Interviewer: The target is a DUF4160 domain-containing protein from Flavobacteriia, possibly a single domain of it, and the binder is a nanobody.

Target sequence: MPKIAIYKFLTFFIFAYDALNEPPHLHIVKEKGNRQRSAKIWLETFKVAEKGTLNEKELNQAISLIKKNQIILIDSFNKVKNGQKITTIKLK

Starting nanobody: DVQLQESGGGLVQAGGSLRLSCAASGSTLTDYLVGWWRQAPGKEREFVARIDRDGDIDLADSVKGRFTISIDSAENTLALQMNRLKPEDTAVYYCFAYNGTLYWGQGTQVTVSS

In silico complex, binder last:
Amino acid sequence: MPKIAIYKFLTFFIFAYDALNEPPHLHIVKEKGNRQRSAKIWLETFKVAEKGTLNEKELNQAISLIKKNQIILIDSFNKVKNGQKITTIKLK
Amino acid sequence: DVQLQESGGGLVQAGGSLRLSCAASGSTLTDYLVGWWRQAPGKEREFVARIDRDGDIDLADSVKGRFTISIDSAENTLALQMNRLKPEDTAVYYCFAYNGTLYWGQGTQVTVSS
């Protein structure tokens, strides 16, 4: 499960298998959180598909970070989808 | 496929204005998510502004009220009007276009002197 980005205690990642057939998206967990219960956010629309274990403040923070970094996150998603290596992005 | 060419960068005094242009060829810009990123020396690229295909505009907090992004459909160009420039706006500015594939311009240098 490639790690796309990190911000403090938030980890943004994808399930590589799911990336093959879905629009660009990210899963988000808190550090050491259960990745099977992650939040899911669409990168093109910013809509929340799953809240996972994030509260509203954490979801809003994740959305804000995604909006600020949208294009580079989509680029990393597409690299993973195409079997390319990526470097984890430290978001600000 | 779209090809992007930035222009309009240069040296300007603080408080001044510049207008950047991004000329597109090969495709119509209004079919894309388009925008600007910038990179200051020794820093990572940061988001500046974008227009989505519905025409919705987002700007970075650091440039709200000072920068304006627009598309000239007749010229097929994306513009960034930069007013009240500050030294911290000094960077290489890159335009981008996205439709499922991401395209970048080569960048144009903006330098704001005190």

Where is the site?

Designer: It centres on the target's helical stretch from Lys67 to Asn78, where hydrophobic Ile71, Ile72 and Ile74 lie among polar and charged residues. Numbering runs sequentially along each chain, without an antibody scheme. Every structure and binding effect discussed here is a computational prediction, not a measurement.

Interviewer: How does the starting nanobody sit there?

Designer: Its Phe96, Tyr98 and Leu102 in CDR3, along with framework Trp104, gather around the target's Ile71. Framework Trp37 rests against the target's Asn69 and Ile72, and Arg50 in CDR2 hydrogen-bonds to the backbone of the target's Lys67. Mutations are all in the nanobody, and each candidate is built on and compared with the best design so far, the incumbent.

Interviewer: What does Y98A do in CDR3?

Designer: Predicted binding is much weaker. Tyr98 lies against the target's Glu44, Ile71 and Ile74 and hydrogen-bonds to that glutamate. With alanine there is no reliable pose, probably because a methyl group covers too little of the two isoleucines.

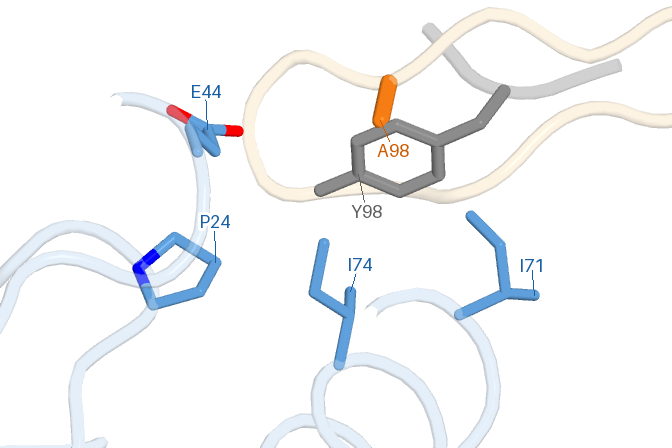
Y98A near the target's Pro24, Glu44, Ile71 and Ile74, with the old side chain gray, the new one orange and target residues blue. Dashes in these pictures mark polar contacts in a single prediction; the description keeps to bonds found in a majority of the models.

Interviewer: And Y98I, G100L and T101V together, all in CDR3?

Designer: The combination is expected to hurt. It removes Tyr98's ring and hydroxyl, enlarges Gly100, which only grazes the target's Asn78, and changes Thr101, which has no lasting contact. The binder's placement becomes uncertain, and no single mutation can be blamed.

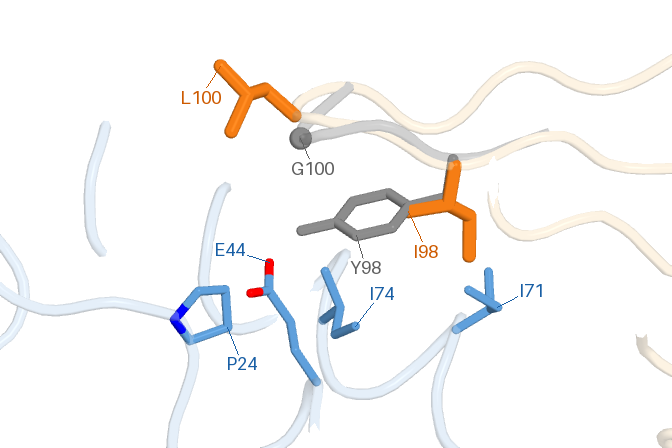
Y98I and G100L overlaid on the earlier pose, near the target's Pro24, Glu44, Ile71 and Ile74.

Interviewer: What about Y98H?

Designer: The predicted effect is strongly negative, and the complex is poorly defined. Histidine keeps a ring, but a smaller, more polar one, which may be a poor cover for the target's Ile71 and Ile74.

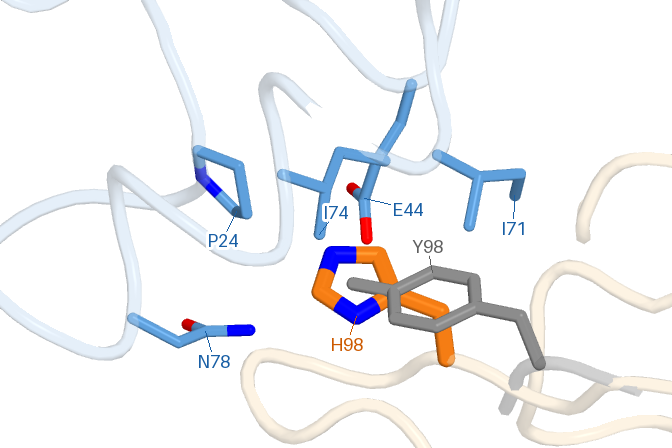
Y98H with the target's Pro24, Glu44, Ile71, Ile74 and Asn78.

Interviewer: Take T28S and G35S in CDR1, with F96P in CDR3.

Designer: Predicted binding is improved, and this candidate becomes the incumbent. Residue 28 makes no steady contact either way. Ser35 brushes the target's Ile71, which glycine does not, while Pro96 touches it more lightly than phenylalanine.

The interface also shifts. The binder's Leu33, Arg50 and Asp58 gain packing against the target's Gln70, Phe46 and Lys67, respectively. Trp37 loses contact with the target's Asn69, and Tyr98 leaves the target's Glu44 and hydrogen-bonds to its Asn78. Removing the bulky ring at 96 may let the helix settle differently, but the credit belongs to the set.

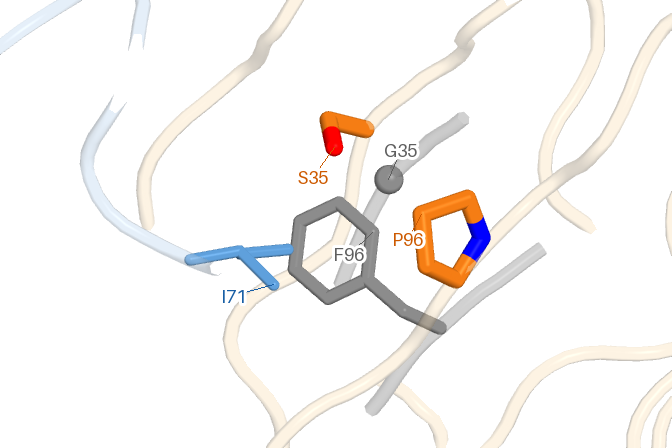
F96P and G35S beside the target's Ile71.

Interviewer: How do D58T and L59V in CDR2 fare with Y98R?

Designer: They are expected to hurt badly, and no dependable pose emerges. In the incumbent, Asp58 meets the target's Lys67 and Leu59 skims its Lys68. Losing a negative charge near lysines could matter, as could putting arginine against the target's Ile71 and Ile74.

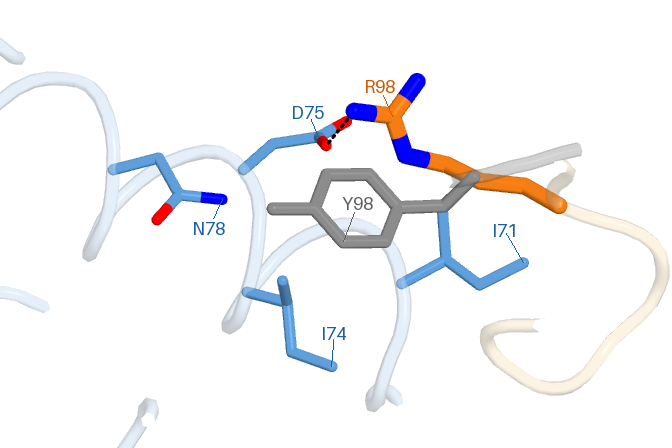
Y98R near the target's Ile71, Ile74, Asp75 and Asn78.

Interviewer: What happens with L102R in CDR3?

Designer: Predicted binding is sharply reduced. Leu102 packs against the target's Ile71 and Asp75. Arginine might pair with that aspartate in principle, but the model finds no convincing arrangement, suggesting that leucine's compact hydrophobic fit matters more.

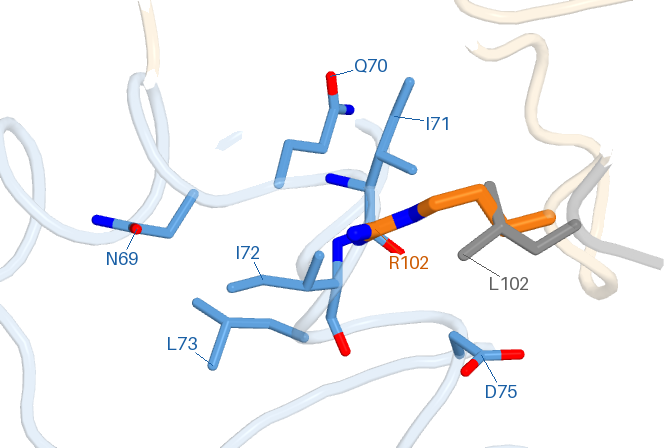
L102R overlaid on the earlier pose, with the target's Asn69, Gln70, Ile71, Ile72, Leu73 and Asp75.

Interviewer: And S35N, R50L and Y98Q, one in each CDR?

Designer: Together they have a large negative predicted effect, leaving the pose unresolved. Arg50 lies on the target's Phe46 and hydrogen-bonds to its Gln70 and Lys67 backbone, bonds a leucine side chain cannot make. The other two mutations place polar amides by the target's Ile71. Any of the three could contribute.

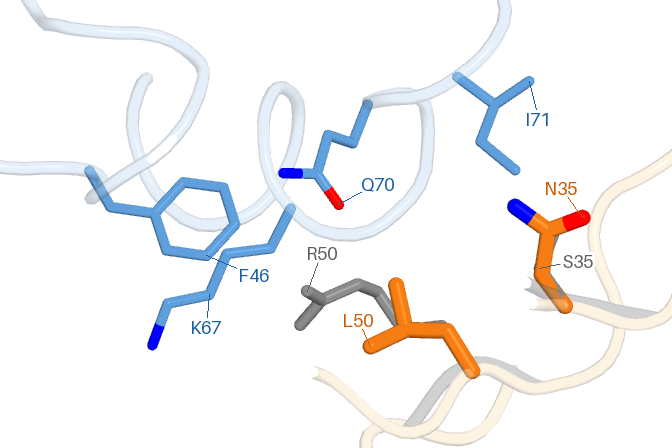
R50L and S35N superimposed on the earlier pose, near the target's Phe46, Lys67, Gln70 and Ile71.

Interviewer: What does Y98I do by itself?

Designer: It is expected to help, and it joins the incumbent. Isoleucine keeps the packing on the target's Ile71 and Ile74 and adds contact with Asp75. Tyrosine's hydrogen bond to the target's Asn78 goes, but the binder's Gly100 backbone now supplies one. A branched hydrocarbon seems to suit this patch. The earlier setback involving Y98I may reflect its companion mutations or the different background.

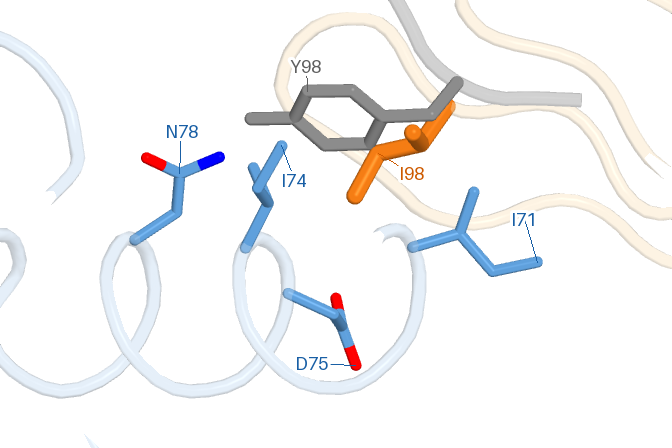
Y98I with the target's Ile71, Ile74, Asp75 and Asn78.

Interviewer: What about S35K?

Designer: Predicted binding is far weaker, with no settled pose. Ser35 sits at the edge of the target's Ile71, where a long, charged lysine probably finds neither room nor a partner.

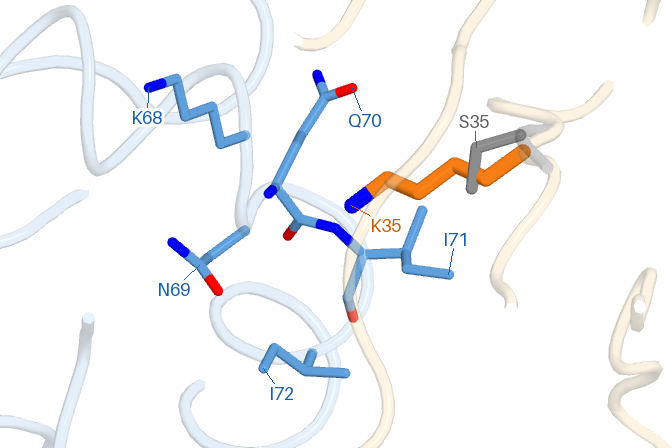
S35K overlaid on the earlier pose, with the target's Lys68, Asn69, Gln70, Ile71 and Ile72.

Interviewer: How does D58Y fare?

Designer: It is expected to hurt greatly. Asp58 offers a short, negative side chain to the target's positive Lys67. Tyrosine removes that charge and adds bulk, and either could explain why the binder can no longer be placed reliably.

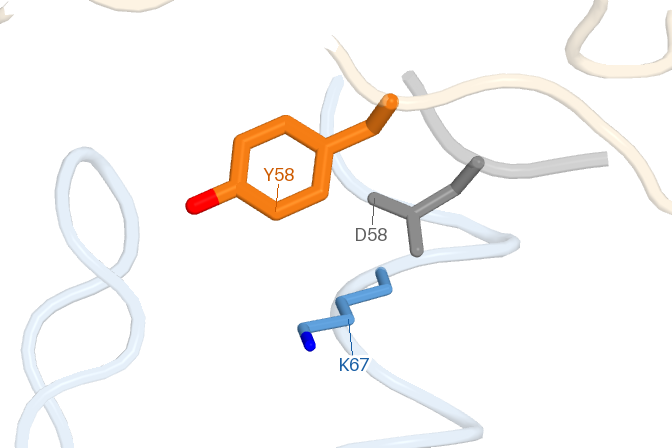
D58Y beside the target's Lys67.

Interviewer: And L102K?

Designer: The predicted effect is heavily negative, and the pose is in doubt. As with arginine, a possible attraction to the target's Asp75 apparently cannot replace leucine's packing on Ile71.

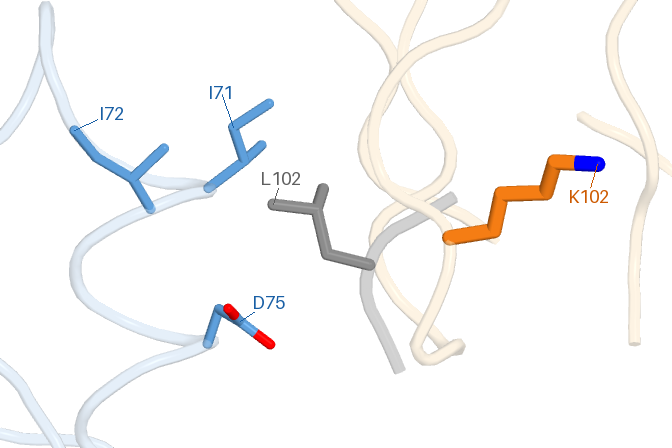
L102K laid over the earlier pose, near the target's Ile71, Ile72 and Asp75.

Interviewer: What comes of I98L?

Designer: Predicted binding is essentially unchanged, so the incumbent keeps isoleucine. Leucine reaches the same target residues, Ile71, Ile74 and Asp75. Hydrophobic character and size seem to count for more here than where the side chain branches.

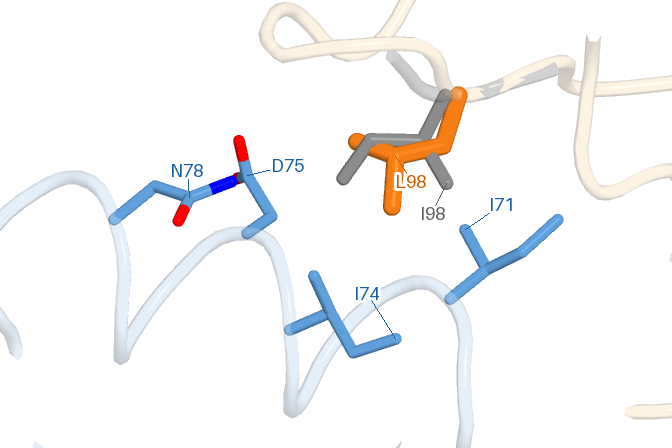
I98L with the target's Ile71, Ile74, Asp75 and Asn78.

Interviewer: Consider L33I and S35I in CDR1, with L102F.

Designer: Predicted binding is greatly reduced, with no trustworthy pose. Leu33 lightly touches the target's Gln70, Ile71 and Ile74, and Ser35 and Leu102 also border that Ile71. All three replacements are hydrophobic, but two add bulk, so crowding is a plausible cause.

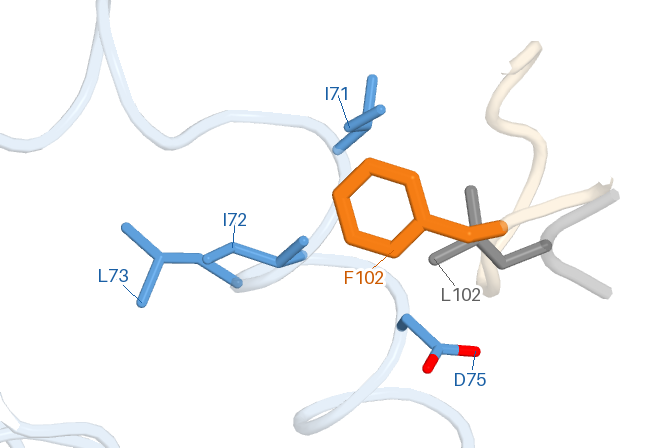
L102F overlaid on the earlier pose, with the target's Ile71, Ile72, Leu73 and Asp75.

Interviewer: And S35N, D58N and L102T?

Designer: That set is expected to hurt severely. It enlarges residue 35, neutralizes the charge facing the target's Lys67, and puts a shorter, more polar residue against the target's Ile71 and Asp75. The complex is ill defined, and the three effects cannot be separated.

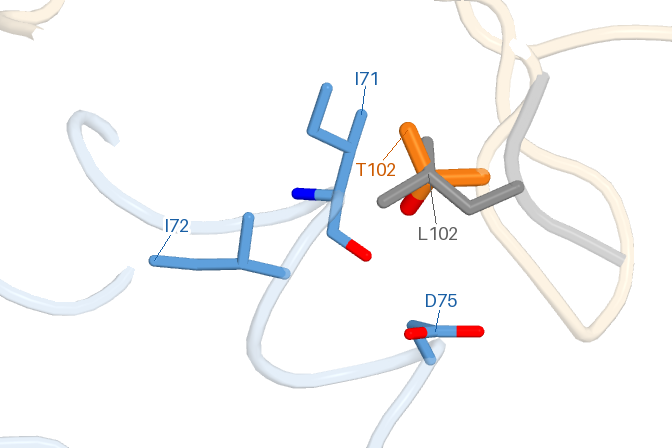
L102T superimposed on the earlier pose, near the target's Ile71, Ile72 and Asp75.

Interviewer: What does S35V do?

Designer: Predicted binding is weaker. Valine packs more fully against the target's Ile71 than serine does, but the binder's Asp58 loses contact with the target's Lys67. The extra bulk may nudge the helix, so closer contact in one place costs contact in another.

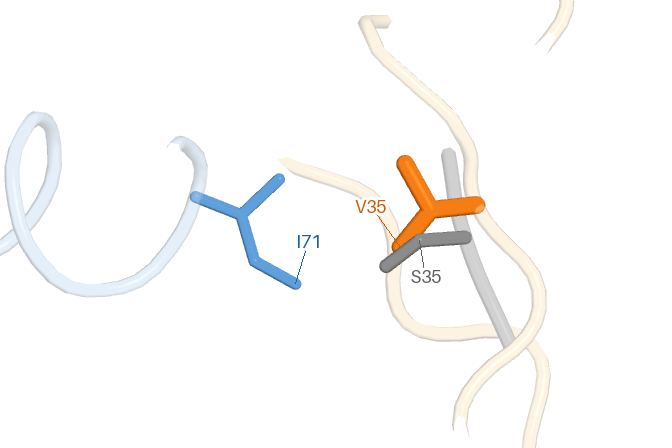
S35V beside the target's Ile71.

Interviewer: How about L33H, R50N and D58E?

Designer: Their joint predicted effect is strongly negative, and no clear pose remains. Histidine brings polarity near the target's Ile71 and Ile74. Asparagine probably lacks arginine's reach to the target's Phe46 and Gln70, and glutamate keeps the charge by its Lys67 but lengthens the side chain. Which matters most is unclear.

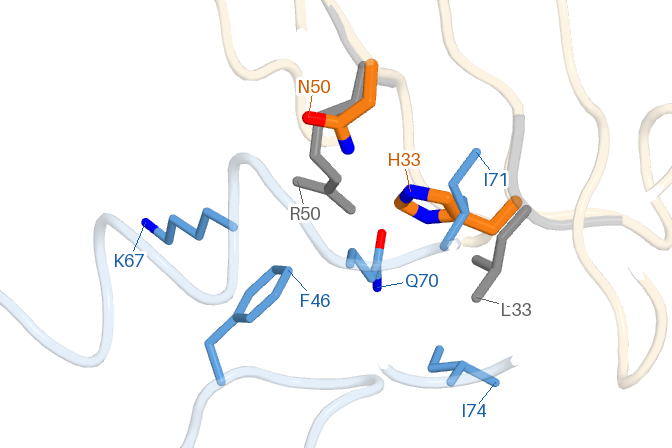
R50N and L33H overlaid on the earlier pose, with the target's Phe46, Lys67, Gln70, Ile71 and Ile74.

Interviewer: What if S35G restores the original residue?

Designer: Predicted binding is much weaker. Glycine still grazes the target's Ile71, so the contacts don't explain the drop. Serine may fill a small space or steady the nanobody's backbone. Either way, this single reversal shows that the predictions depend on Ser35 in this incumbent.

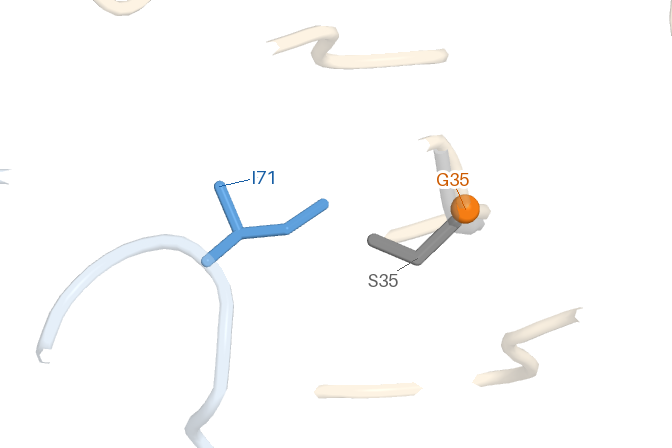
S35G beside the target's Ile71.

Interviewer: And D58R?

Designer: It is expected to hurt a great deal, and the binder's position becomes unreliable. A long, positive side chain replaces the aspartate next to the target's Lys67, so both repulsion and size are likely problems.

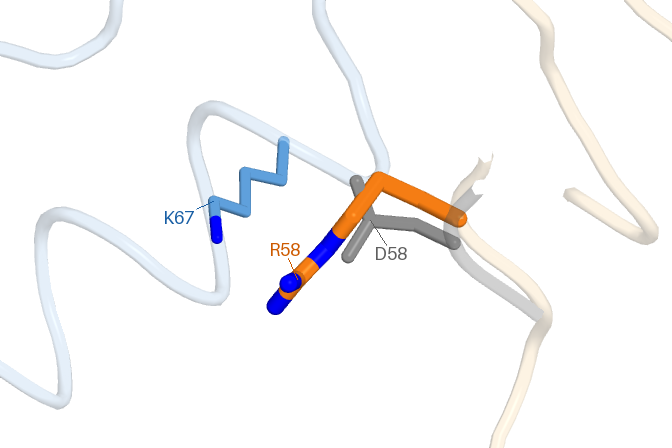
D58R beside the target's Lys67.

Interviewer: What does G100L do alone?

Designer: The predicted effect is positive, and it is carried forward. Residue 100 keeps its backbone hydrogen bond to the target's Asn78, the backbone of the binder's Asn99 adds another, and Trp104 picks up packing on the target's Ile71. The leucine side chain gains no evident contact, so it may act by holding CDR3 in a better shape than flexible glycine does.

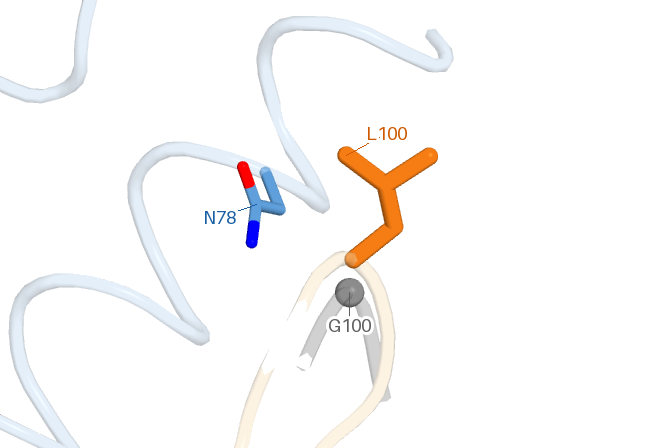
G100L beside the target's Asn78.

Interviewer: Which design comes out best overall?

Designer: That one, carrying T28S, G35S, F96P, Y98I and G100L. Its predicted binding is far stronger than the starting nanobody's, and its interface is modelled with confidence.

Final nanobody: DVQLQESGGGLVQAGGSLRLSCAASGSSLTDYLVSWWRQAPGKEREFVARIDRDGDIDLADSVKGRFTISIDSAENTLALQMNRLKPEDTAVYYCPAINLTLYWGQGTQVTVSS

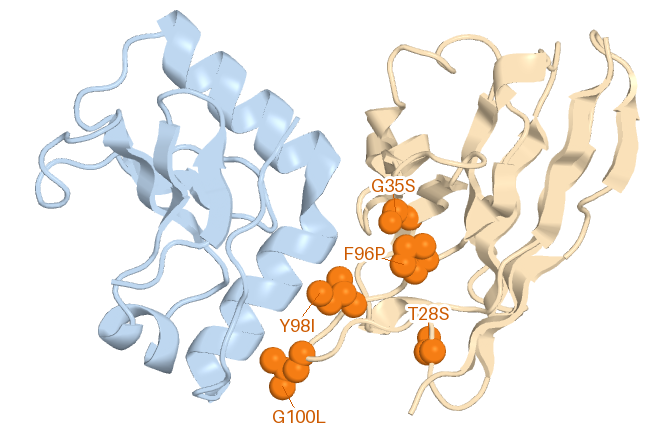
The whole final complex, with the target pale blue, the binder pale orange and side chains that differ from the start as orange spheres.

Interviewer: So what does this target want from a binder?

Designer: The predictions favor a close-fitting hydrophobic cluster around the target's Ile71, formed by the binder's Trp37, Pro96, Ile98, Leu102 and Trp104. Position 98, which also covers the target's Ile74 and Asp75, does best with isoleucine or leucine. Position 102 favors leucine over either positive residue tried, and position 35 favors serine over glycine, valine or lysine.

Polar contacts flank that cluster. The binder's Arg50 packs on the target's Phe46 and Lys67 and hydrogen-bonds to its Gln70 and Lys67 backbone, though it is never mutated alone. The backbones of binder residues 99 and 100 hold the target's Asn78, with leucine preferred to glycine at 100. In the framework, the nanobody's Phe47 rests on the target's Lys68, and its own Glu44 forms a salt bridge with the target's Lys92. Aspartate at binder position 58 is worth keeping, since every candidate replacing it is predicted to be much weaker, although it is not among the final model's main contacts.

The predictions argue against positive charges beside the target's Ile71 or Lys67, alanine or histidine at binder position 98, and added bulk at 35 or 58.